# Side-chain changes in a minibinder against a bacterial ArsR family regulator

A methionine, its flexible nonpolar side chain reaching out from a helix, marked the site on the target, a bacterial ArsR family transcriptional regulator. The starting binder had 64 residues and met this surface with its first and third helices. Nothing was measured at the bench: structures and outcomes alike were computed.

Target sequence: MNQAHAAEVFRALSVPNRMHILMLLKAKGPLPVKTIAETLELTSPAVSQHLKVLRQAGLVQAERQGYFVPYAVDDHALSDCCGMLVHMCAHPGHHGKTSECACKTEAERLFHRRERLLSELHRIETELEAFREQGE

Starting binder: SSDIEIVLKFSKWLLIKNYGFSEEEADKFLAELEKQYDEGKPKNSEELMAAFFKLLREEYEKRQ

In silico complex, binder last:
């Protein structure tokens, strides 16, 4: 992903109604335009316009099911885009390879996932310690 | 219903879902973004998201 695409992704993410659409689709998707519009109290043309911007940025995809065309979040693309916005903007001149950006993003996702799981493990161990003190 | 509330909700969602923050860690992290908004520095959703990614980049740099 190059700098022009990263800027496009950033601008696609930075509009409140598109933030709502992404969160809704991640929680409930895939959903067609009409359902998104009804849920968010937007017009169908407005939702279609937002989905066009999100699709062009690579953040959603249309999943045709005959007559209906529901939209879903591309989880890999969202994670890759967010990682790129964090890291490639810091050192764009040193990292001209888009495939390495994807690898760095994956490693960083794994790092933060590991930290979360360790925190949950610590919480669970604290709860078990409390049971041992009660169960003498 | 304000744009700041939506941006903070979306930012927290990203921190938890994409970056592995606990809810408490996300709230603590976002307190600085809220402070910047209260000081009048970022004035719209785009500036708030730019501030969010700048703060997140700084957090990664501390852990390197």
């Amino acid at each position: 992903m190059n700098q022009a695409h990263a800027a496009e992704v950033f601008r696609a993410l930075s509009v409140p109604n598109r933030m709502h659409i992404l969160m809704l689709l991640k929680a409930k998707g895939p959903l067609p335009v009409k359902t998104i519009a009804e849920t968010l109290e937007l017009t169908s043309p407005a939702v279609s316009q937002h989905l066009k911007v999100l699709r062009q940025a690579g953040l959603v995809q249309a999943e045709r099911q005959g007559y209906f065309v529901p939209y879903a979040v591309d989880d890999h693309a969202l994670s890759d885009c967010c990682g790129m916005l964090v890291h490639m903007c810091a050192h764009p001149g040193h990292h001209g390879k888009t495939s390495e950006c994807a690898c760095k993003t994956e490693a960083e996702r794994l790092f933060h996932r590991r930290e979360r799981l360790l925190s949950e493990l610590h919480r669970i161990e604290t709860e078990l310690e409390a049971f041992r003190e009660q169960g003498e | 219903s304000s744009d700041i509330e939506i941006v903070l909700k979306f930012s927290k969602w990203l921190l938890i879902k994409n970056y592995g923050f606990s809810e408490e860690e996300a709230d603590k992290f976002l307190a600085e973004l809220e402070k910047q908004y209260d000081e009048g520095k970022p004035k719209n959703s785009e500036e708030l998201m730019a501030a969010f990614f700048k703060l997140l980049r700084e957090e990664y740099e501390k852990r390197q």

1. With glutamine in place of Glu46 and lysine in place of Phe53, both in the binder's third helix, predicted binding was far weaker. Glu46 had rested against target Phe10 and Ser14, and Phe53 against target Phe10, Leu85 and Val86. The variant could not be placed reliably, and the starting design remained the incumbent. Burying a charge among nonpolar groups was a plausible cost, though the two changes were not separated.

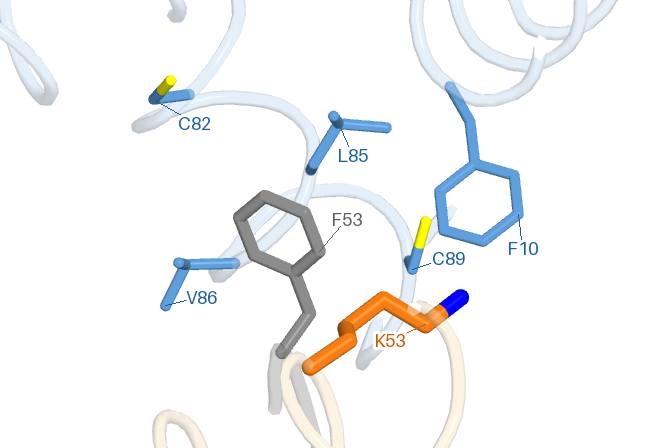
Lysine in place of binder Phe53 near target Phe10, Leu85 and Val86, with the old side chain gray, the new one orange and target residues blue. In every panel, a dashed line is a polar contact in that particular model; some don't hold up in repeat predictions, and the text doesn't count them.

2. Serine in place of Val7 and threonine in place of Arg57 were strongly disfavored by the calculation and dropped. Val7, in the first helix, had touched target Met19, while Arg57, in the third, had reached target Ala90. No trustworthy complex emerged, and these modest contacts did not explain so large a loss.

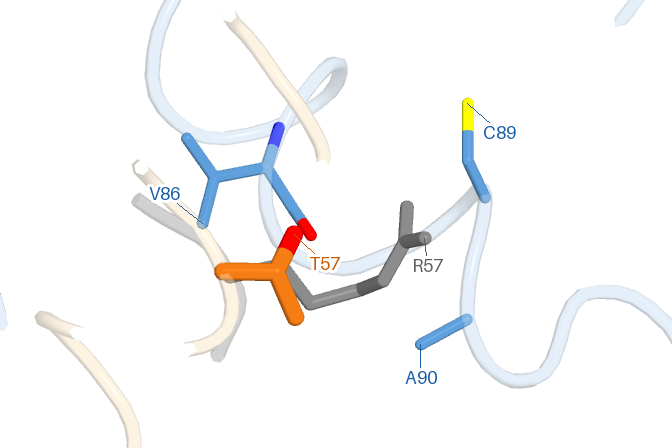
Threonine in place of binder Arg57, near target Val86, Cys89 and Ala90.

3. Glutamine in place of Glu46, now paired with leucine in place of Phe53, underperformed badly in silico and was discarded. The binding geometry was left uncertain. Leucine is nonpolar but may have covered target Phe10, Leu85 and Val86 less well than the ring. The glutamine, shared with the first trial, could equally have caused both losses.

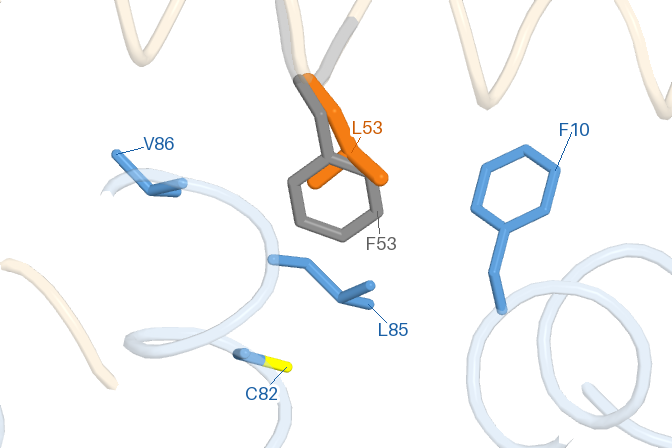
Leucine in place of binder Phe53, beside target Phe10, Leu85 and Val86.

4. Serine in place of Asp3, valine in place of Ile6 and arginine in place of Leu14 were predicted to impair binding severely. Along the first helix, Asp3 had met target Pro16, Ile6 had covered Pro16, Met19 and His20, and Leu14 had leaned on Cys82. Trimming the first two while charging the third probably spoiled this face, but there was no dependable pose to inspect. The incumbent stood.

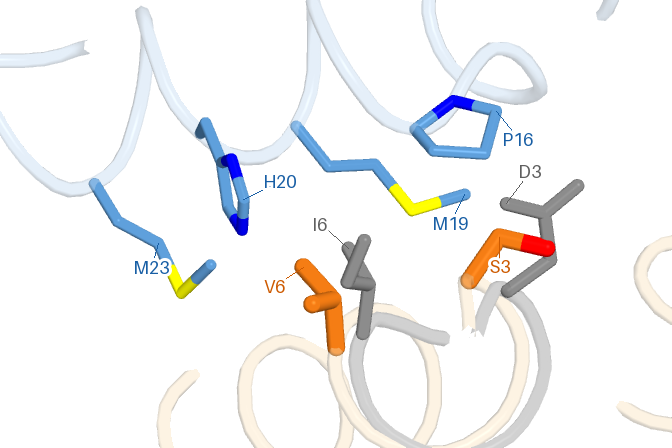
Valine in place of binder Ile6 and serine in place of Asp3, near target Pro16, Met19 and His20.

5. The next trial put isoleucine in place of binder Phe10, tryptophan in place of Met49 and alanine in place of Arg63, and predicted affinity was far lower. The binder's Phe10 had nestled among target Leu13, Met19, Leu22 and Met23, and Met49 against target Phe10, Ser14 and Met19. Arg63 had no lasting contact. A cavity at position 10 or crowding at 49 could explain why the variant found no convincing fit, and it was set aside.

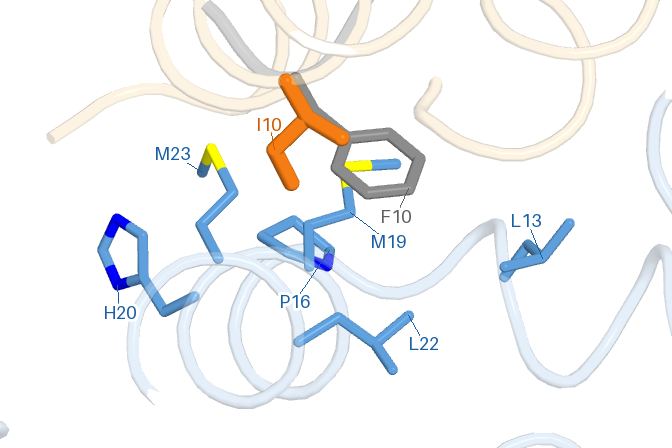
Isoleucine in place of binder Phe10, among target Leu13, Met19, Leu22 and Met23.

6. Glutamine in place of Lys9 and aspartate in place of Lys17, both in the first helix, were favored by the calculation. Lys17 had made no steady contact, whereas the aspartate formed a salt bridge with target Lys26 in a shifted pose. Glutamine kept position 9 against target Met23. Offering a negative charge to the target's lysine seemed the likelier source of the gain, though it was not tested alone. Both changes were carried forward.

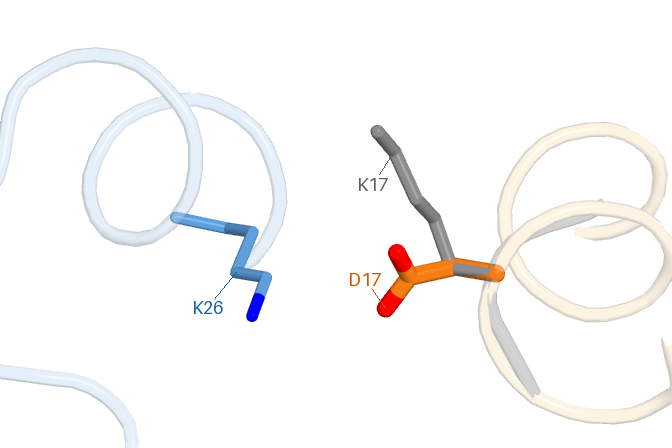
Aspartate in place of binder Lys17, with target Lys26.

7. A variant with threonine in place of Val7, methionine in place of Trp13 and alanine in place of Arg57 outperformed the incumbent in silico and replaced it. Thr7 still touched target Met19. Met13 kept target Met23 and Lys26 but gave up Leu22 and Leu78, and Ala57 kept target Ala90 but not Val86. Elsewhere, binder Asp17 settled against Lys26, while Ser45 lost its hydrogen bond to the backbone of target Ser14. The contacts did not readily explain the gain, although slimmer side chains may have let the helices seat more comfortably.

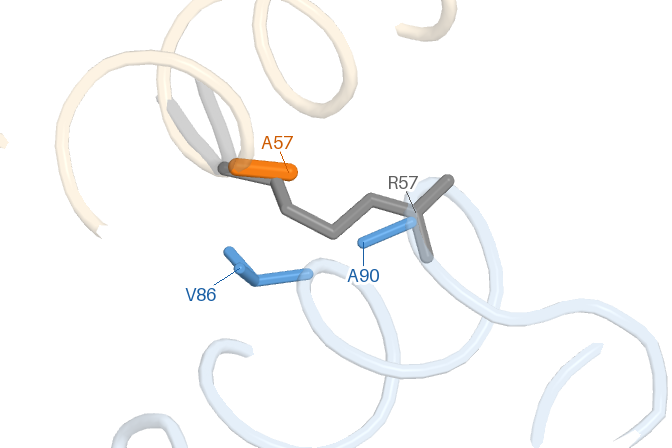
Alanine in place of binder Arg57, near target Val86 and Ala90.

8. Methionine in place of Lys54 and glutamine in place of Tyr60, in the third helix, were predicted to improve binding. Lys54 had only grazed target Cys89, but methionine lay against Cys89, Thr98, Cys101 and Lys104. Gln60 just brushed target Val86, where the tyrosine had held no steady contact. As the pose moved, binder Ala57 gained target Cys89, while binder Asn18 left Leu78, Phe53 left Val86 and Tyr19 lost its hydrogen bond to the Cys82 backbone. An uncharged, flexible chain at 54 plausibly repaid those losses, but the changes came together, and both entered the incumbent.

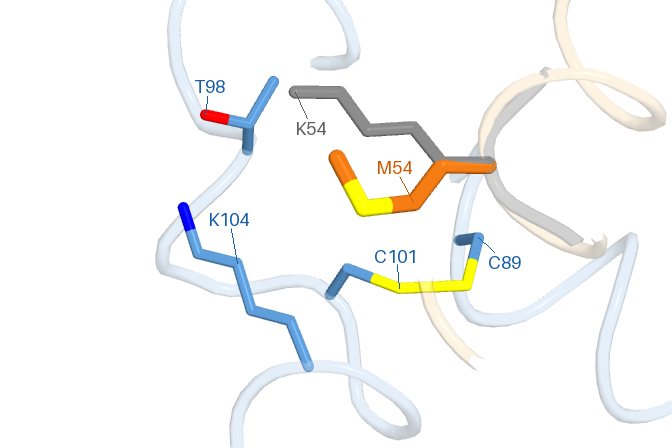
Methionine in place of binder Lys54, with target Cys89, Thr98, Cys101 and Lys104.

9. Predicted binding was far weaker with isoleucine in place of Gln9 and tyrosine in place of Met13, and neither was kept. Both old residues had lain on target Met23, and Met13 also on Lys26. Without a reliable pose the cause stayed unclear. Bulk alone was a poor explanation, since position 13 had earlier accommodated tryptophan.

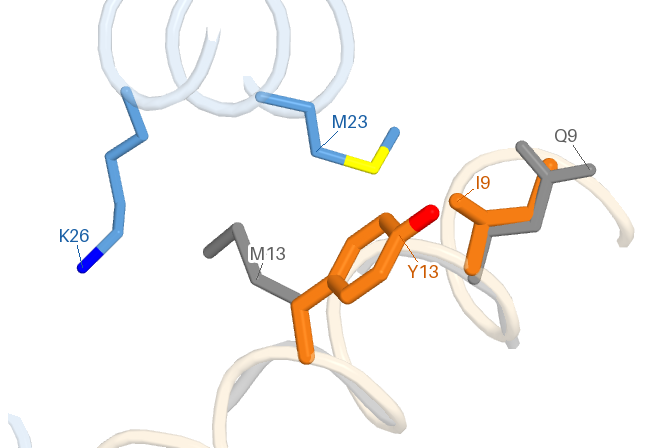
Tyrosine in place of binder Met13 and isoleucine in place of Gln9, near target Met23 and Lys26.

10. Histidine in place of Asn18 and alanine in place of Leu56 left predicted affinity about the same, so the incumbent stayed. In the first helix, histidine preserved the hydrogen bond to target Ser79, added one to Lys26 and rested against Asp75, Leu78 and Ser79. Binder Tyr19 regained its hydrogen bond to the Cys82 backbone and touched Val86. In the third helix, however, Ala56 scarcely reached target Val86, which leucine had covered, and Phe53 lost target Cys82. Gains and losses may have cancelled.

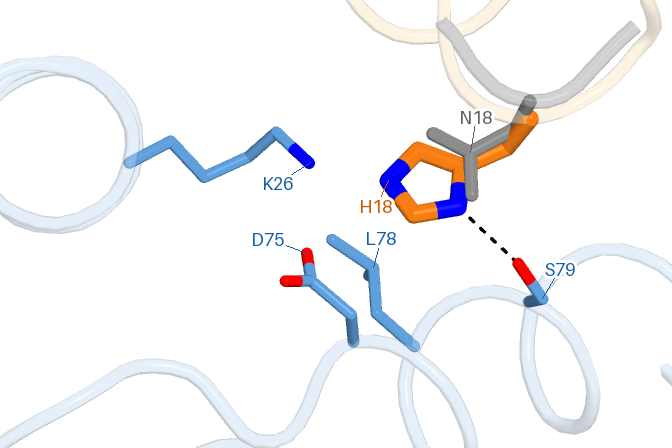
Histidine in place of binder Asn18, with target Lys26, Asp75, Leu78 and Ser79.

11. The calculation was essentially indifferent to valine in place of Thr7 and arginine in place of Lys35, and they were not adopted. Valine and threonine, similar in shape, both touched target Met19. Position 35, in the second helix, made no persistent contact with either side chain.

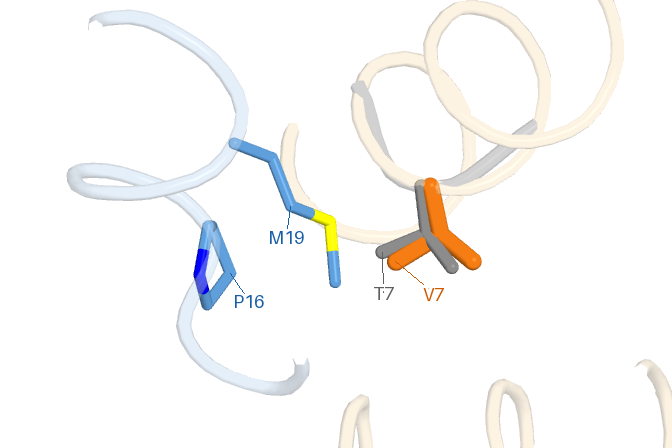
Valine in place of binder Thr7, near target Pro16 and Met19.

12. Valine in place of Glu47, leucine in place of Ala57 and serine in place of Glu58, all in the third helix, underperformed in silico and were dropped. Position 47 remained marginal, near target Ala107, and 58 stayed out of contact. Leucine met the same target Val86, Cys89 and Ala90 as alanine, so its bulk found no new partner. Binder Pro42 and Asn44 picked up target Phe111, but binder Lys41 came close to target Lys104, a possibly repulsive pairing.

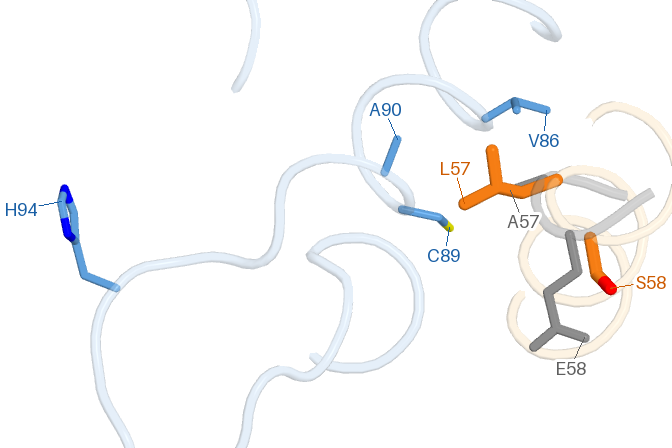
Leucine in place of binder Ala57 and serine in place of Glu58, with target Val86, Cys89 and Ala90.

13. With glutamine in place of Asn44 and aspartate in place of Ala50, predicted affinity was lower, and the incumbent held. Loop residue 44 lost its faint contact with target Phe111 and Arg114. In the third helix, Ala50 had fitted against target Phe10 and Cys103, whereas aspartate retained only Phe10. A carboxylate was probably costly to strip of water in such a nonpolar spot.

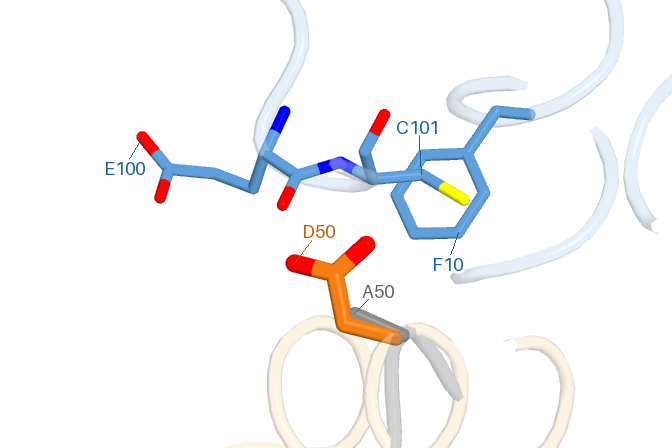
Aspartate in place of binder Ala50, with target Phe10, Glu100 and Cys101.

14. Methionine in place of Gln9 and serine in place of binder Phe10 were heavily disfavored by the calculation and discarded. Gln9 had touched target Met23, and the ring had spanned Leu13, Met19, Leu22 and Met23. No credible pose remained. A small polar serine presumably left that hydrophobic patch unfilled, in keeping with the loss when isoleucine was tried there.

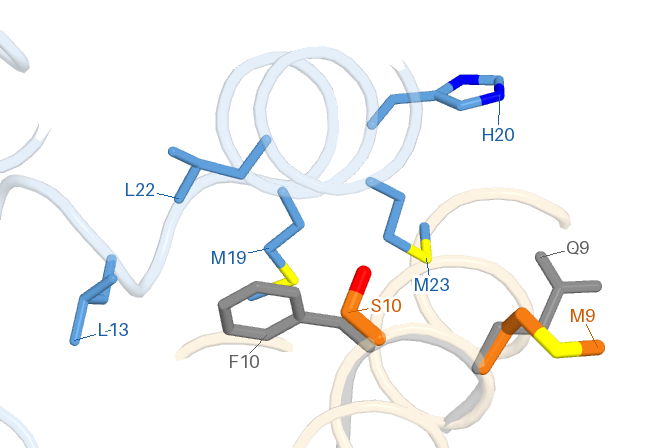
Serine in place of binder Phe10 and methionine in place of Gln9, near target Leu13, Met19, Leu22 and Met23.

15. Valine in place of Leu14 and phenylalanine in place of Ala57 were predicted to impair binding and were not retained. The shorter valine held target Cys82 but no longer reached Leu78, and Phe57 kept target Val86 and Ala90 but lost Cys89. Binder Phe53 gained Val86 and Cys89, while Met49 slipped off target Ser14. Bulk at 57 may have nudged the third helix, though the loss at 14 could also have mattered.

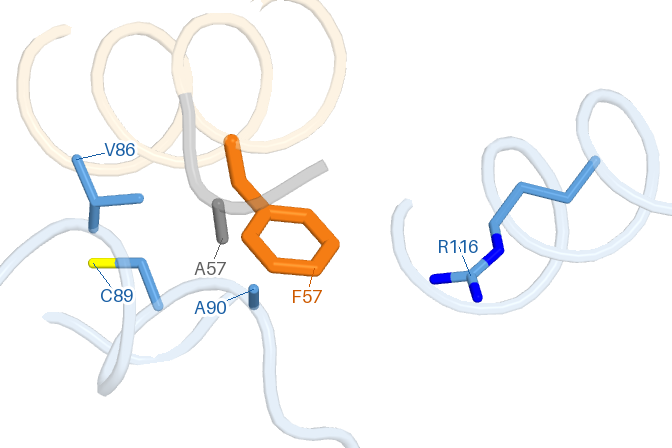
Phenylalanine in place of binder Ala57, near target Val86, Cys89 and Ala90.

16. Lysine in place of Met49 and tyrosine in place of Phe53 made predicted binding far weaker, leaving the incumbent unchanged. Met49 had lain against target Phe10, Ser14 and Met19, and Phe53 against target Cys82, Leu85 and Cys103. The variant had no well-defined position on the target, perhaps because it brought a charge and a hydroxyl into largely nonpolar surroundings.

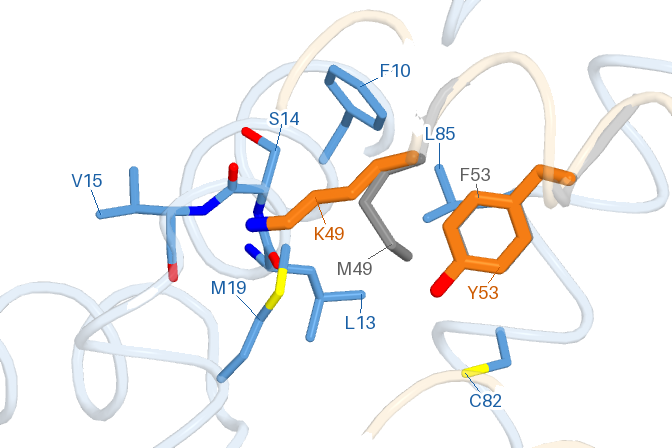
Tyrosine in place of binder Phe53 and lysine in place of Met49, with target Phe10, Ser14, Met19, Cys82 and Leu85.

The best design was the one from trial 8, with far stronger predicted binding than the start and a confidently modelled interface. It had acquired Thr7, Gln9, Met13, Asp17, Met54, Ala57 and Gln60.

Final binder: SSDIEITLQFSKMLLIDNYGFSEEEADKFLAELEKQYDEGKPKNSEELMAAFFMLLAEEQEKRQ

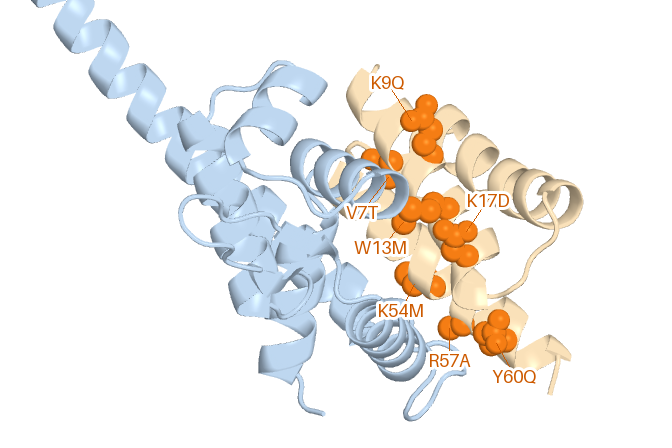
The final complex, with the target pale blue, the binder pale orange and side chains that differ from the start as orange spheres.

The predictions favored a nonpolar core: binder Ile6 and Phe10 around target Met19, Leu14 against target Leu78 and Cys82, Met49 and a small Ala50 on target Phe10, and Phe53 beside target Leu85. Around it they favored an acid at 17 facing target Lys26, methionines at 13 and 54, and alanine at 57, with either valine or threonine at 7. Polar links completed the final model, from binder Asn18 to target Ser79, Ser45 to the Ser14 backbone, and Glu46 to Arg114. Because changes always came in groups, these preferences remained inferences. On that evidence, the things to avoid were charge at binder positions 14, 49, 50 and 53, replacement of either core phenylalanine, and bulk at 57.